Client: The target is a DUF2325 domain-containing protein from Bacillus, and the binder is an antibody Fv.
Target sequence: MNIAIIGGINVKRNIKKIEAEYNCRLLIDDGLGCKKKRIYKKMVQESDVIVMRTSGISHLSMETVKDLAKSLNRPLVFTSNMGGFKSVLTLCQEKLAEERGN
Starting antibody, heavy-chain then light-chain variable domain: VH: QVQLVQSGAEVKKPGSSVKVSCKASGGSFKRLIIGWVRQAPGQGLEWVGSVTPNSGTTNYARKFQGRVTITADKSSNIAYMELTSLRFEDTAVYYCARTLKLQPFRVPGRVHYFMDVWGQGTTVTVSS VL: QSALTQPPSASGSPGQSVTISCTGTYNDVGKFYSVSWYQQHAGKVPKLMIFEVDLPKSGVPDRFSGSKSGNTASLTVSGLQAEDEADYYCSSNEDSSTITVFGGGTKLTVL

Structure prediction before any mutation:
Amino acid sequence: MNIAIIGGINVKRNIKKIEAEYNCRLLIDDGLGCKKKRIYKKMVQESDVIVMRTSGISHLSMETVKDLAKSLNRPLVFTSNMGGFKSVLTLCQEKLAEERGN
Amino acid sequence: QVQLVQSGAEVKKPGSSVKVSCKASGGSFKRLIIGWVRQAPGQGLEWVGSVTPNSGTTNYARKFQGRVTITADKSSNIAYMELTSLRFEDTAVYYCARTLKLQPFRVPGRVHYFMDVWGQGTTVTVSS
Amino acid sequence: QSALTQPPSASGSPGQSVTISCTGTYNDVGKFYSVSWYQQHAGKVPKLMIFEVDLPKSGVPDRFSGSKSGNTASLTVSGLQAEDEADYYCSSNEDSSTITVFGGGTKLTVL
Repeated sequence: MNIAIIGGINVKRNIKKIEAEYNCRLLIDDGLGCKKKRIYKKMVQESDVIVMRTSGISHLSMETVKDLAKSLNRPLVFTSNMGGFKSVLTLCQEKLAEERGN
Repeated sequence: QVQLVQSGAEVKKPGSSVKVSCKASGGSFKRLIIGWVRQAPGQGLEWVGSVTPNSGTTNYARKFQGRVTITADKSSNIAYMELTSLRFEDTAVYYCARTLKLQPFRVPGRVHYFMDVWGQGTTVTVSS
Repeated sequence: QSALTQPPSASGSPGQSVTISCTGTYNDVGKFYSVSWYQQHAGKVPKLMIFEVDLPKSGVPDRFSGSKSGNTASLTVSGLQAEDEADYYCSSNEDSSTITVFGGGTKLTVL
């Protein structure tokens, strides 16, 4: 499972450990600045689910990623919660379970 | 957000039948699995069965096979559990629950089912 | 039918940690892969706390954590509070089916 995480603080050191423990790949961007459409398009294309942490993302980045996820038909989850990685995994699994259930 | 609202309490005689309803609202009924769990007074949780509304596929606990029928009406977003040949030991609270399906991160090719949204429960009392 | 074995009771004082075990038997039709934990206060409906071994359901406090080693899953409640007094059930599935098995439940008392 490939998970894009956009917004919030850069997750420095435990990415590889998390990827190994949960058999996943993390694509991470801080969601700040402008003119990141090419980067976000690649991230959304490569991902099974997109998490936007809205308290740490620019308005432009949020609208860009929303449009890309919609056009590429990717599940998109919003959260204002700056909680740890397990809460991100919870949101991803809850979203995917609801969309892929039967 | 999905909410599950169940039919009201029932008092039944031994040998009769009961049909409990469970209406899903506040979200998509699409791709749901509705599970049924009962709890006798002072006892633990006991899984009764499930239905997948899209396909009509059912699973029943071995203990209830032959006495339980679980159905779903997609047009009304209502699932039903019918239990026949009631006995005193069927006295319990009967819950419906939304059952979600996921593939565990650590065990590819397996499926995990869990119940994240529960109805308020329906008390069924079997009394002569 | 396979059983999930839980202790019938557990207790702790406020602020302490308590661990509730859930052990699957080798008689299960498949391996004990994934577990969920449910909390039930007296007279209330069950509430999903943990799914897929260690993932907290959205809105569940961080002091609730899950783990699994071999055939034993554990729910740990740290920083124990009075409101944690409830019955706790583990559950798992038979061979990738909706057929669900519950443990017998553990009554957690906060002293």
Structures and binding outcomes alike are computed: a model scores each interface on a computer, and nothing here is measured. Residues are numbered sequentially along each chain, and "the reference" means the best design so far, at first the starting antibody. The first round pairs heavy-chain K101F, in CDR-H3, with light-chain L55Y, in CDR-L2. How does it fare?

Consultant: The modelled interface deteriorates sharply, so the reference stays. There, light-chain L55 packs against target L89, while heavy-chain K101 only grazes target A97. With both edits in, the model finds no placement it trusts, so there are no new contacts to read. Tyrosine is larger and more polar than leucine and may suit the spot beside L89 poorly, but the round cannot say which edit does the damage.

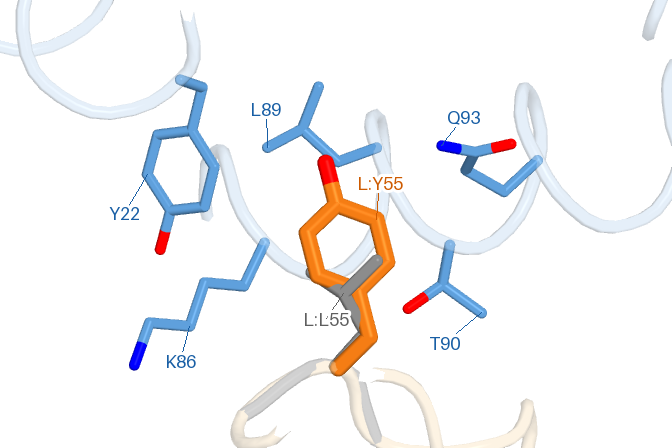
Light-chain L55Y laid onto the earlier design's pose, with the old side chain gray, the new one orange and target residues Y22, K86, L89, T90 and Q93 blue. The close-ups each come from a single predicted structure, whose polar contacts are dashed; the description keeps to bonds found in a majority of the models.

Client: The next round makes three edits to the reference: heavy-chain T52N in CDR-H2, with light-chain L55I and S58Y in CDR-L2. What is predicted?

Consultant: It scores far below the reference, which is kept. Before the edits, heavy-chain T52 packs on target N102, light-chain L55 on target L89, and light-chain S58 hydrogen-bonds to target E94 through both backbone and side chain. Afterwards the model cannot settle the antibody on the target. T52N and L55I are modest swaps, whereas S58Y puts a bulky ring in place of a very small side chain. That makes S58Y a reasonable suspect, though nothing here isolates it.

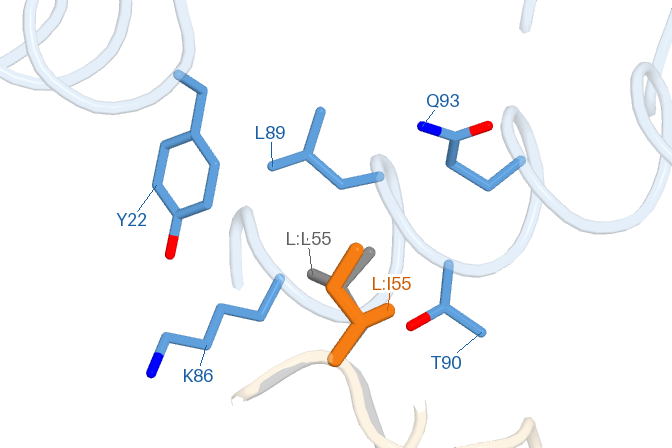
Light-chain L55I laid onto the earlier design's pose, with target residues Y22, K86, L89, T90 and Q93.

Client: Now two tyrosines: heavy-chain L32Y in CDR-H1 and light-chain P56Y in CDR-L2. Helpful or harmful?

Consultant: Harmful, by a wide margin, and neither edit is carried forward. Heavy-chain L32 touches target N102 through its backbone. Light-chain P56 does more: it packs on target K86 and its backbone hydrogen-bonds to target T90. The edited design has no reliable predicted pose. Tyrosine is much larger than proline, which may crowd the contact with K86, but the two edits remain entangled.

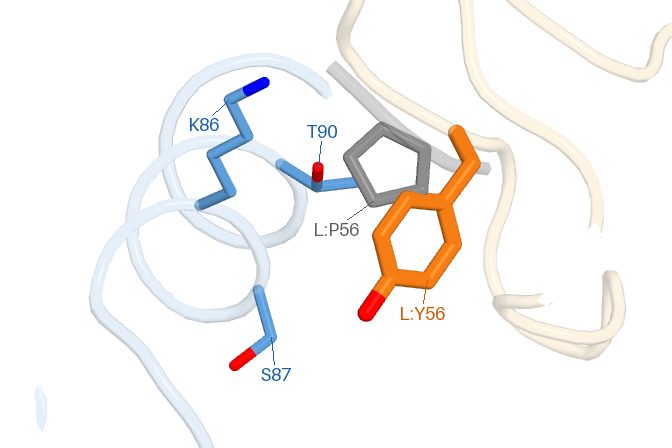
Light-chain P56Y, with target residues K86, S87 and T90.

Client: Heavy-chain F105Y comes alone, in CDR-H3. What does one added hydroxyl do?

Consultant: It is predicted to be harmless: the score is about level, and the reference keeps F105. That phenylalanine packs on target M1, Y22, L89 and Q93. Tyrosine holds on to Y22 and L89, and its backbone gains a hydrogen bond to target N23. Elsewhere, heavy-chain R106 loses its salt bridge with target E21, and light-chain D54 its hydrogen bond to target Y22. Tyrosine is still aromatic, which may be why the exchange roughly balances.

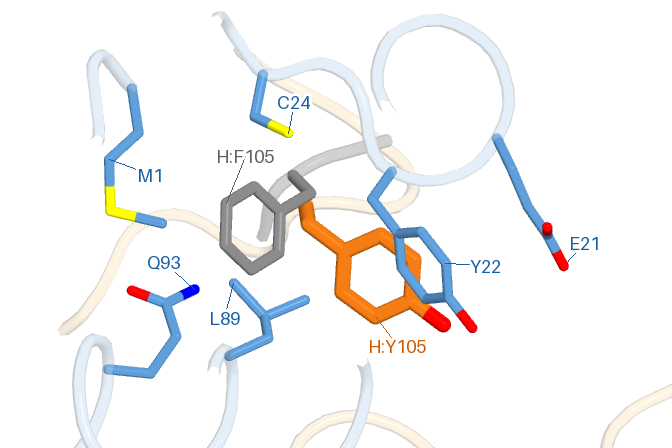
Heavy-chain F105Y, with target residues M1, E21, Y22, C24, L89 and Q93.

Client: Next is heavy-chain L100R, also in CDR-H3. Does a charge work in place of leucine?

Consultant: The modelled interface improves, and R100 joins the reference. Both side chains pack on target A97, so the direct contact hardly changes. Nearby, the backbone of heavy-chain T99 gains a hydrogen bond to target N102, while heavy-chain R98 loses its salt bridge with target E98. Arginine's positive charge may suit a surface that carries the acidic residues E94 and E98, although no salt bridge from R100 itself is predicted.

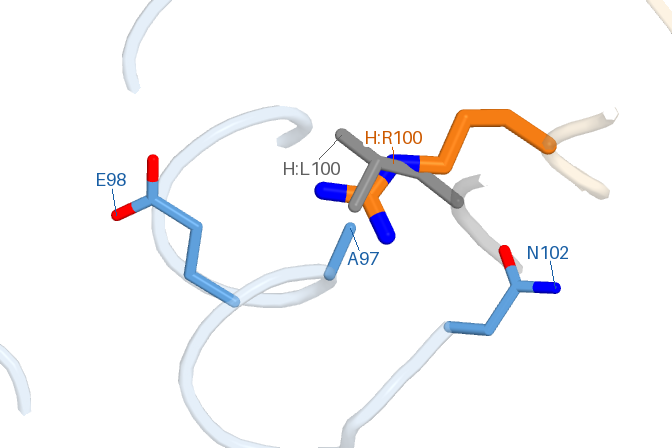
Heavy-chain L100R, with target residues A97, E98 and N102.

Client: Light-chain S58Y returns, this time by itself on the new reference. What now?

Consultant: On its own it scores below the reference, so serine stays. S58 hydrogen-bonds to target E94; Y58 gives that up and packs on target L91 instead. The likeliest reading is that tyrosine is too bulky for a place where a small polar residue sits well. This drop is milder than the collapse of the earlier triple edit, so S58Y need not account for all of that failure.

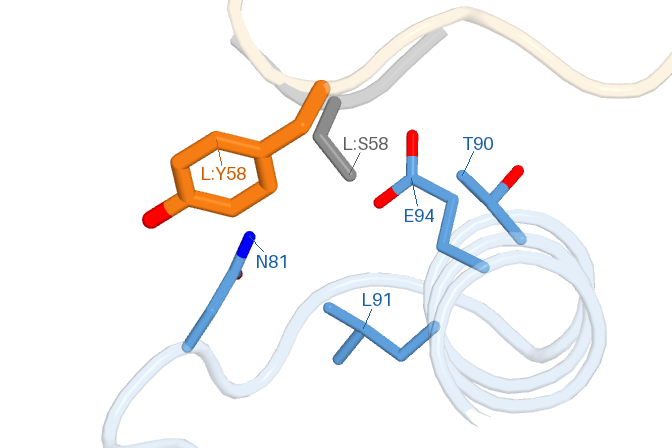
Light-chain S58Y, with target residues N81, T90, L91 and E94.

Client: Light-chain D54E, in CDR-L2, keeps the negative charge and lengthens the side chain. Does that pass?

Consultant: No, the modelled interface deteriorates, and D54 is retained. Oddly, the direct contacts look the same. Both residues form a salt bridge with target K86, hydrogen-bond to target Y22 and pack on both, and both sit near the like charge of target E21. The only listed loss is elsewhere, where heavy-chain L102 no longer packs on target Q93. Glutamate's extra length may fit less well, but the contacts do not really explain the drop.

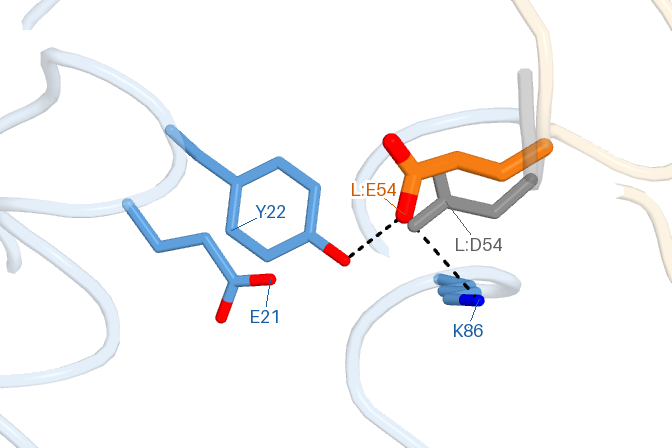
Light-chain D54E, with target residues E21, Y22 and K86.

Client: This round pairs heavy-chain S55D in CDR-H2 with light-chain V53L in CDR-L2. Neither position has a steady contact with the target. Does the pair matter?

Consultant: It is predicted to be helpful, and both edits enter the reference. Neither new residue reaches the target either. The gains appear in CDR-H3: the backbone of heavy-chain Q103 now hydrogen-bonds to target Q93, and heavy-chain F105 packs on target M1 and I3. How two remote edits would bring this about is not visible in the contacts, and the credit cannot be divided between them.

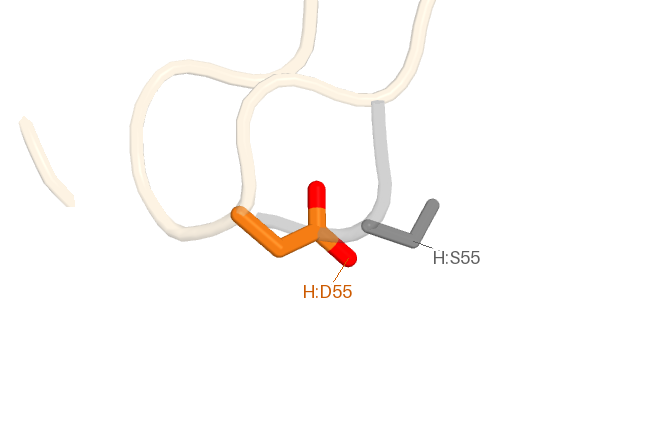
Heavy-chain S55D, with no target residue close enough to be drawn.

Client: Back to heavy-chain position 105, now with F105L. Is the ring needed?

Consultant: Apparently not: the edit scores about the same, and the reference keeps phenylalanine. L105 still packs on target M1, Y22, L89 and Q93, loses I3, and gains a backbone hydrogen bond to target N23. Heavy-chain R106 pays a price, giving up its salt bridge with target E21 and its hydrogen bond to target Y22. Leucine is also hydrophobic, which probably lets it serve against this largely nonpolar patch.

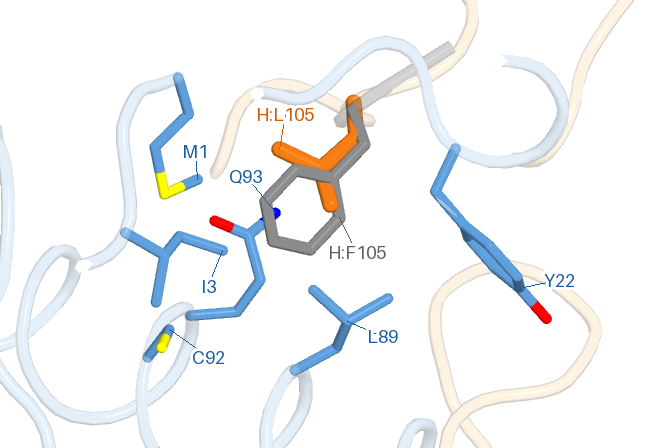
Heavy-chain F105L, with target residues M1, I3, Y22, L89, C92 and Q93.

Client: Three heavy-chain edits arrive together: S28T and F29S in CDR-H1, and Q103H in CDR-H3. What do they do?

Consultant: Together they improve the modelled interface, and all three are carried forward. T28, like S28, has no steady contact. F29 has none either, but the S29 side chain hydrogen-bonds to the backbone of target G101, something phenylalanine's nonpolar side chain cannot do. H103 keeps the backbone hydrogen bond to target Q93 that Q103 already makes. There are losses too, including the salt bridge between heavy-chain R106 and target E21. The new S29 bond is a plausible contributor, but the round credits only the trio.

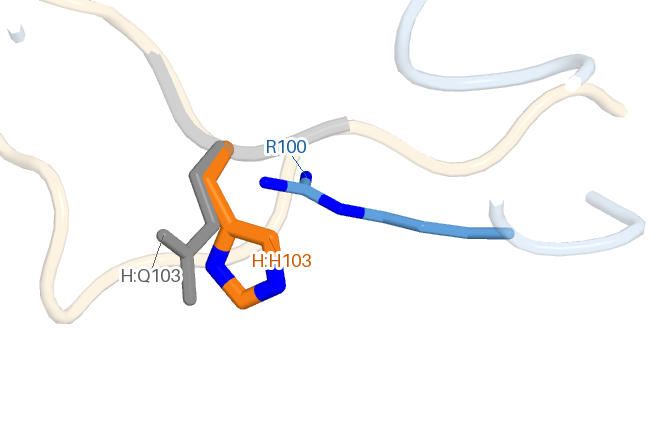
Heavy-chain Q103H, with target residue R100.

Client: Light-chain P56D is next, a single edit in CDR-L2. Could an acid pair with target K86?

Consultant: The prediction says otherwise: the score falls far below the reference, and proline stays. P56 packs on target K86, and its backbone hydrogen-bonds to target T90. With aspartate, the model loses any dependable pose. Opposite charges might be expected to attract here, so charge alone is a poor guide. Perhaps the nonpolar surface that proline offers matters more. Since this edit stands alone, the collapse does belong to position 56.

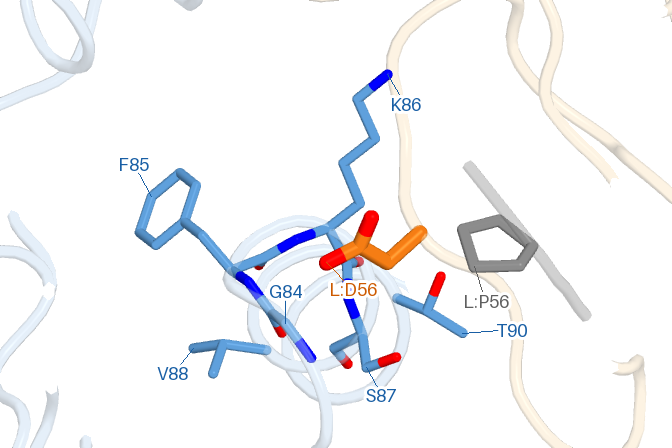
Light-chain P56D laid onto the earlier design's pose, with target residues G84, F85, K86, S87, V88 and T90.

Client: Then heavy-chain L102D and P108M, both in CDR-H3. What is the verdict?

Consultant: Strongly harmful in the model, so both are dropped. L102 packs on target Q93, whereas P108 makes only marginal contact with target N23. Neither edited residue can be placed with confidence. Replacing oily leucine with a charged aspartate is the more drastic change and may be the main problem, but P108M is never separated from it.

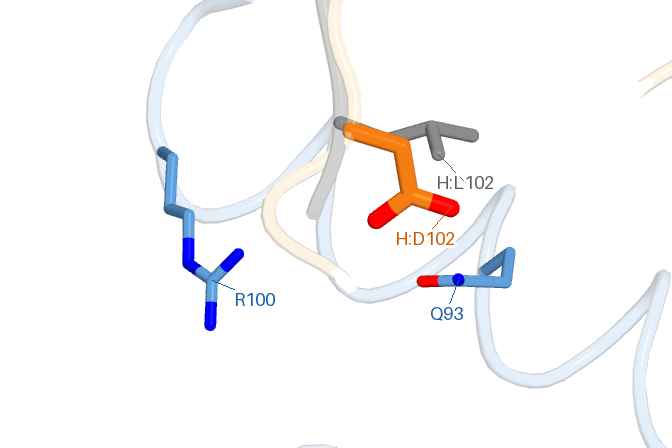
Heavy-chain L102D laid onto the earlier design's pose, with target residues Q93 and R100.

Client: Light-chain F51Y alters a framework residue beside CDR-L2. Does a hydroxyl help there?

Consultant: The edit scores below the reference, so F51 remains. Phenylalanine packs on target T90 and Q93. Tyrosine keeps T90 and adds a side-chain hydrogen bond to that residue's backbone, but loses Q93; heavy-chain F105 also stops packing on target I3. An extra hydrogen bond is evidently no guarantee of a better score. The added polarity may simply suit this position less.

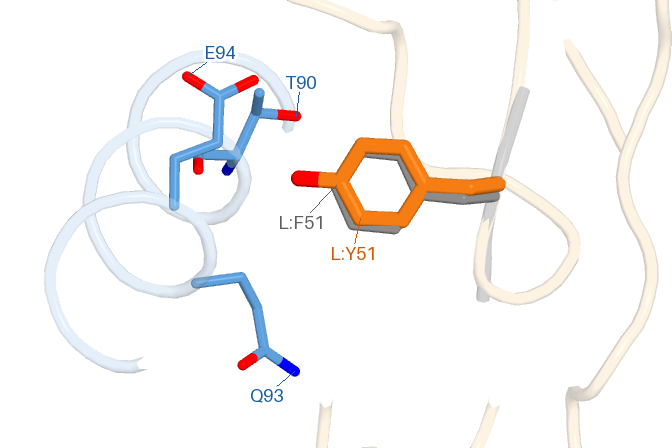
Light-chain F51Y, with target residues T90, Q93 and E94.

Client: Now a triple: heavy-chain R31T in CDR-H1, heavy-chain F105Y in CDR-H3 and light-chain P56Y in CDR-L2. Does the combination hold?

Consultant: It fails badly in the prediction, with no trustworthy pose, and the reference is unchanged. Heavy-chain R31 has only faint contacts with target R100, G101 and N102. Heavy-chain F105 packs on target M1, I3, L89 and Q93, yet F105Y alone is harmless in the starting design. Light-chain P56 again holds target K86 and T90, and it is the natural suspect given how P56D behaves. That remains an inference, because R31T is not tested separately.

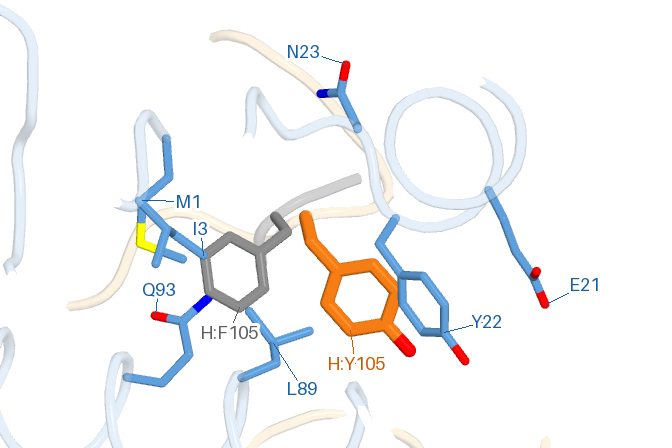
Heavy-chain F105Y, with target residues M1, I3, E21, Y22, N23, L89 and Q93.

Client: Heavy-chain R100H revisits the arginine in CDR-H3. Can histidine replace it?

Consultant: Not without cost: the modelled interface deteriorates, and R100 stays. The R100 side chain hydrogen-bonds to the backbone of target N102. H100 instead packs on target A97 and E98 and hydrogen-bonds to E98, and heavy-chain R98 regains its salt bridge with E98. Against that, heavy-chain S29 loses its bond to target G101, and light-chain P56 its packing on target K86. Histidine is mostly uncharged at neutral pH, so losing a steady positive charge near acidic residues may count against it.

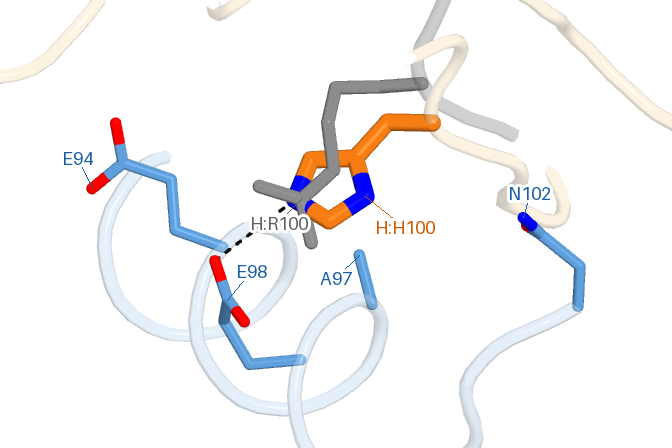
Heavy-chain R100H, with target residues E94, A97, E98 and N102.

Client: And light-chain S58H, in CDR-L2?

Consultant: Harmless, as far as the model can tell: it scores level with the reference, which keeps serine. S58's hydrogen bond to target E94 disappears, and H58 makes only slight contact with target N81 and T90. That bond therefore seems dispensable. Histidine is smaller than tyrosine, which may explain why it is tolerated where tyrosine is not.

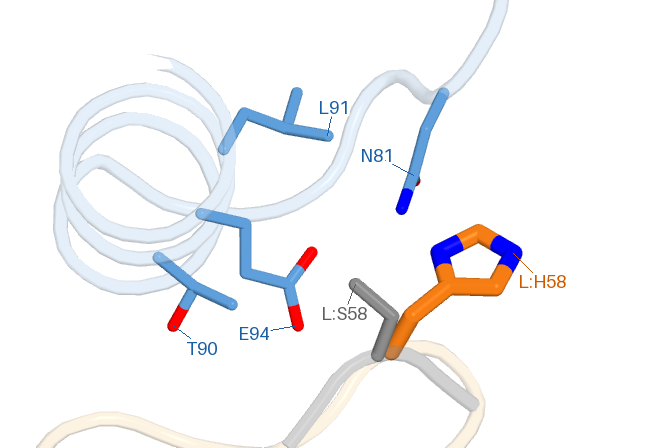
Light-chain S58H, with target residues N81, T90, L91 and E94.

Client: Which design is the overall best?

Consultant: It is the reference formed by the S28T, F29S and Q103H round. Relative to the start it carries heavy-chain S28T, F29S, S55D, L100R and Q103H, plus light-chain V53L, and it is predicted to be far better than the starting antibody.
Final design, heavy-chain then light-chain: VH: QVQLVQSGAEVKKPGSSVKVSCKASGGTSKRLIIGWVRQAPGQGLEWVGSVTPNDGTTNYARKFQGRVTITADKSSNIAYMELTSLRFEDTAVYYCARTRKLHPFRVPGRVHYFMDVWGQGTTVTVSS VL: QSALTQPPSASGSPGQSVTISCTGTYNDVGKFYSVSWYQQHAGKVPKLMIFELDLPKSGVPDRFSGSKSGNTASLTVSGLQAEDEADYYCSSNEDSSTITVFGGGTKLTVL

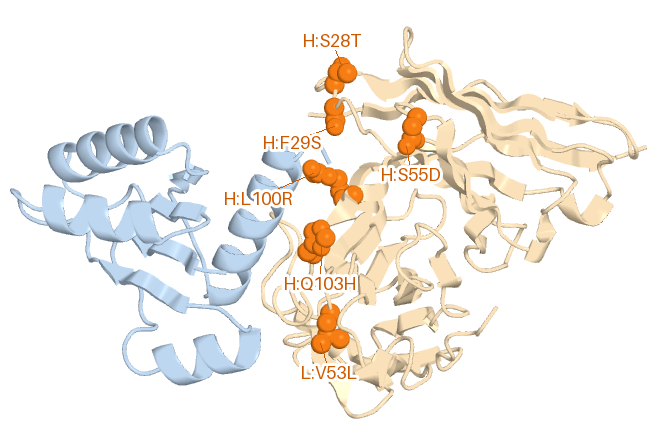
The whole final complex, with the target pale blue, the binder pale orange and the side chains that differ from the start as orange spheres.

Client: So what does this target want from a binder?

Consultant: The predictions favor a light chain that grips the target through CDR-L2. Position 56 wants proline, against target K86 and T90: aspartate alone ruins the pose, and both combinations containing tyrosine fail. Position 54 wants aspartate, paired with target K86, and even glutamate scores lower. Position 51 prefers phenylalanine to tyrosine. Position 58 accepts serine or histidine but not bulky tyrosine. Light-chain K57, never edited, offers a positive charge to target E94.

On the heavy chain, position 105 needs a hydrophobic side chain against target M1, I3 and L89; phenylalanine, tyrosine and leucine score alike when swapped singly. Position 100 favors arginine over both leucine and histidine. A small polar residue at position 29 can reach target G101, though its benefit is not isolated. Leucine is the safer choice at heavy-chain 102 and light-chain 55, but their replacements are tested only in failed combinations.

What to avoid is bulk at light-chain 58, any tested replacement of light-chain P56, and the assumption that one more hydrogen bond or a matching charge must help. Edits away from the contacts can matter too, as the S55D and V53L pair suggests, even when the model does not show why.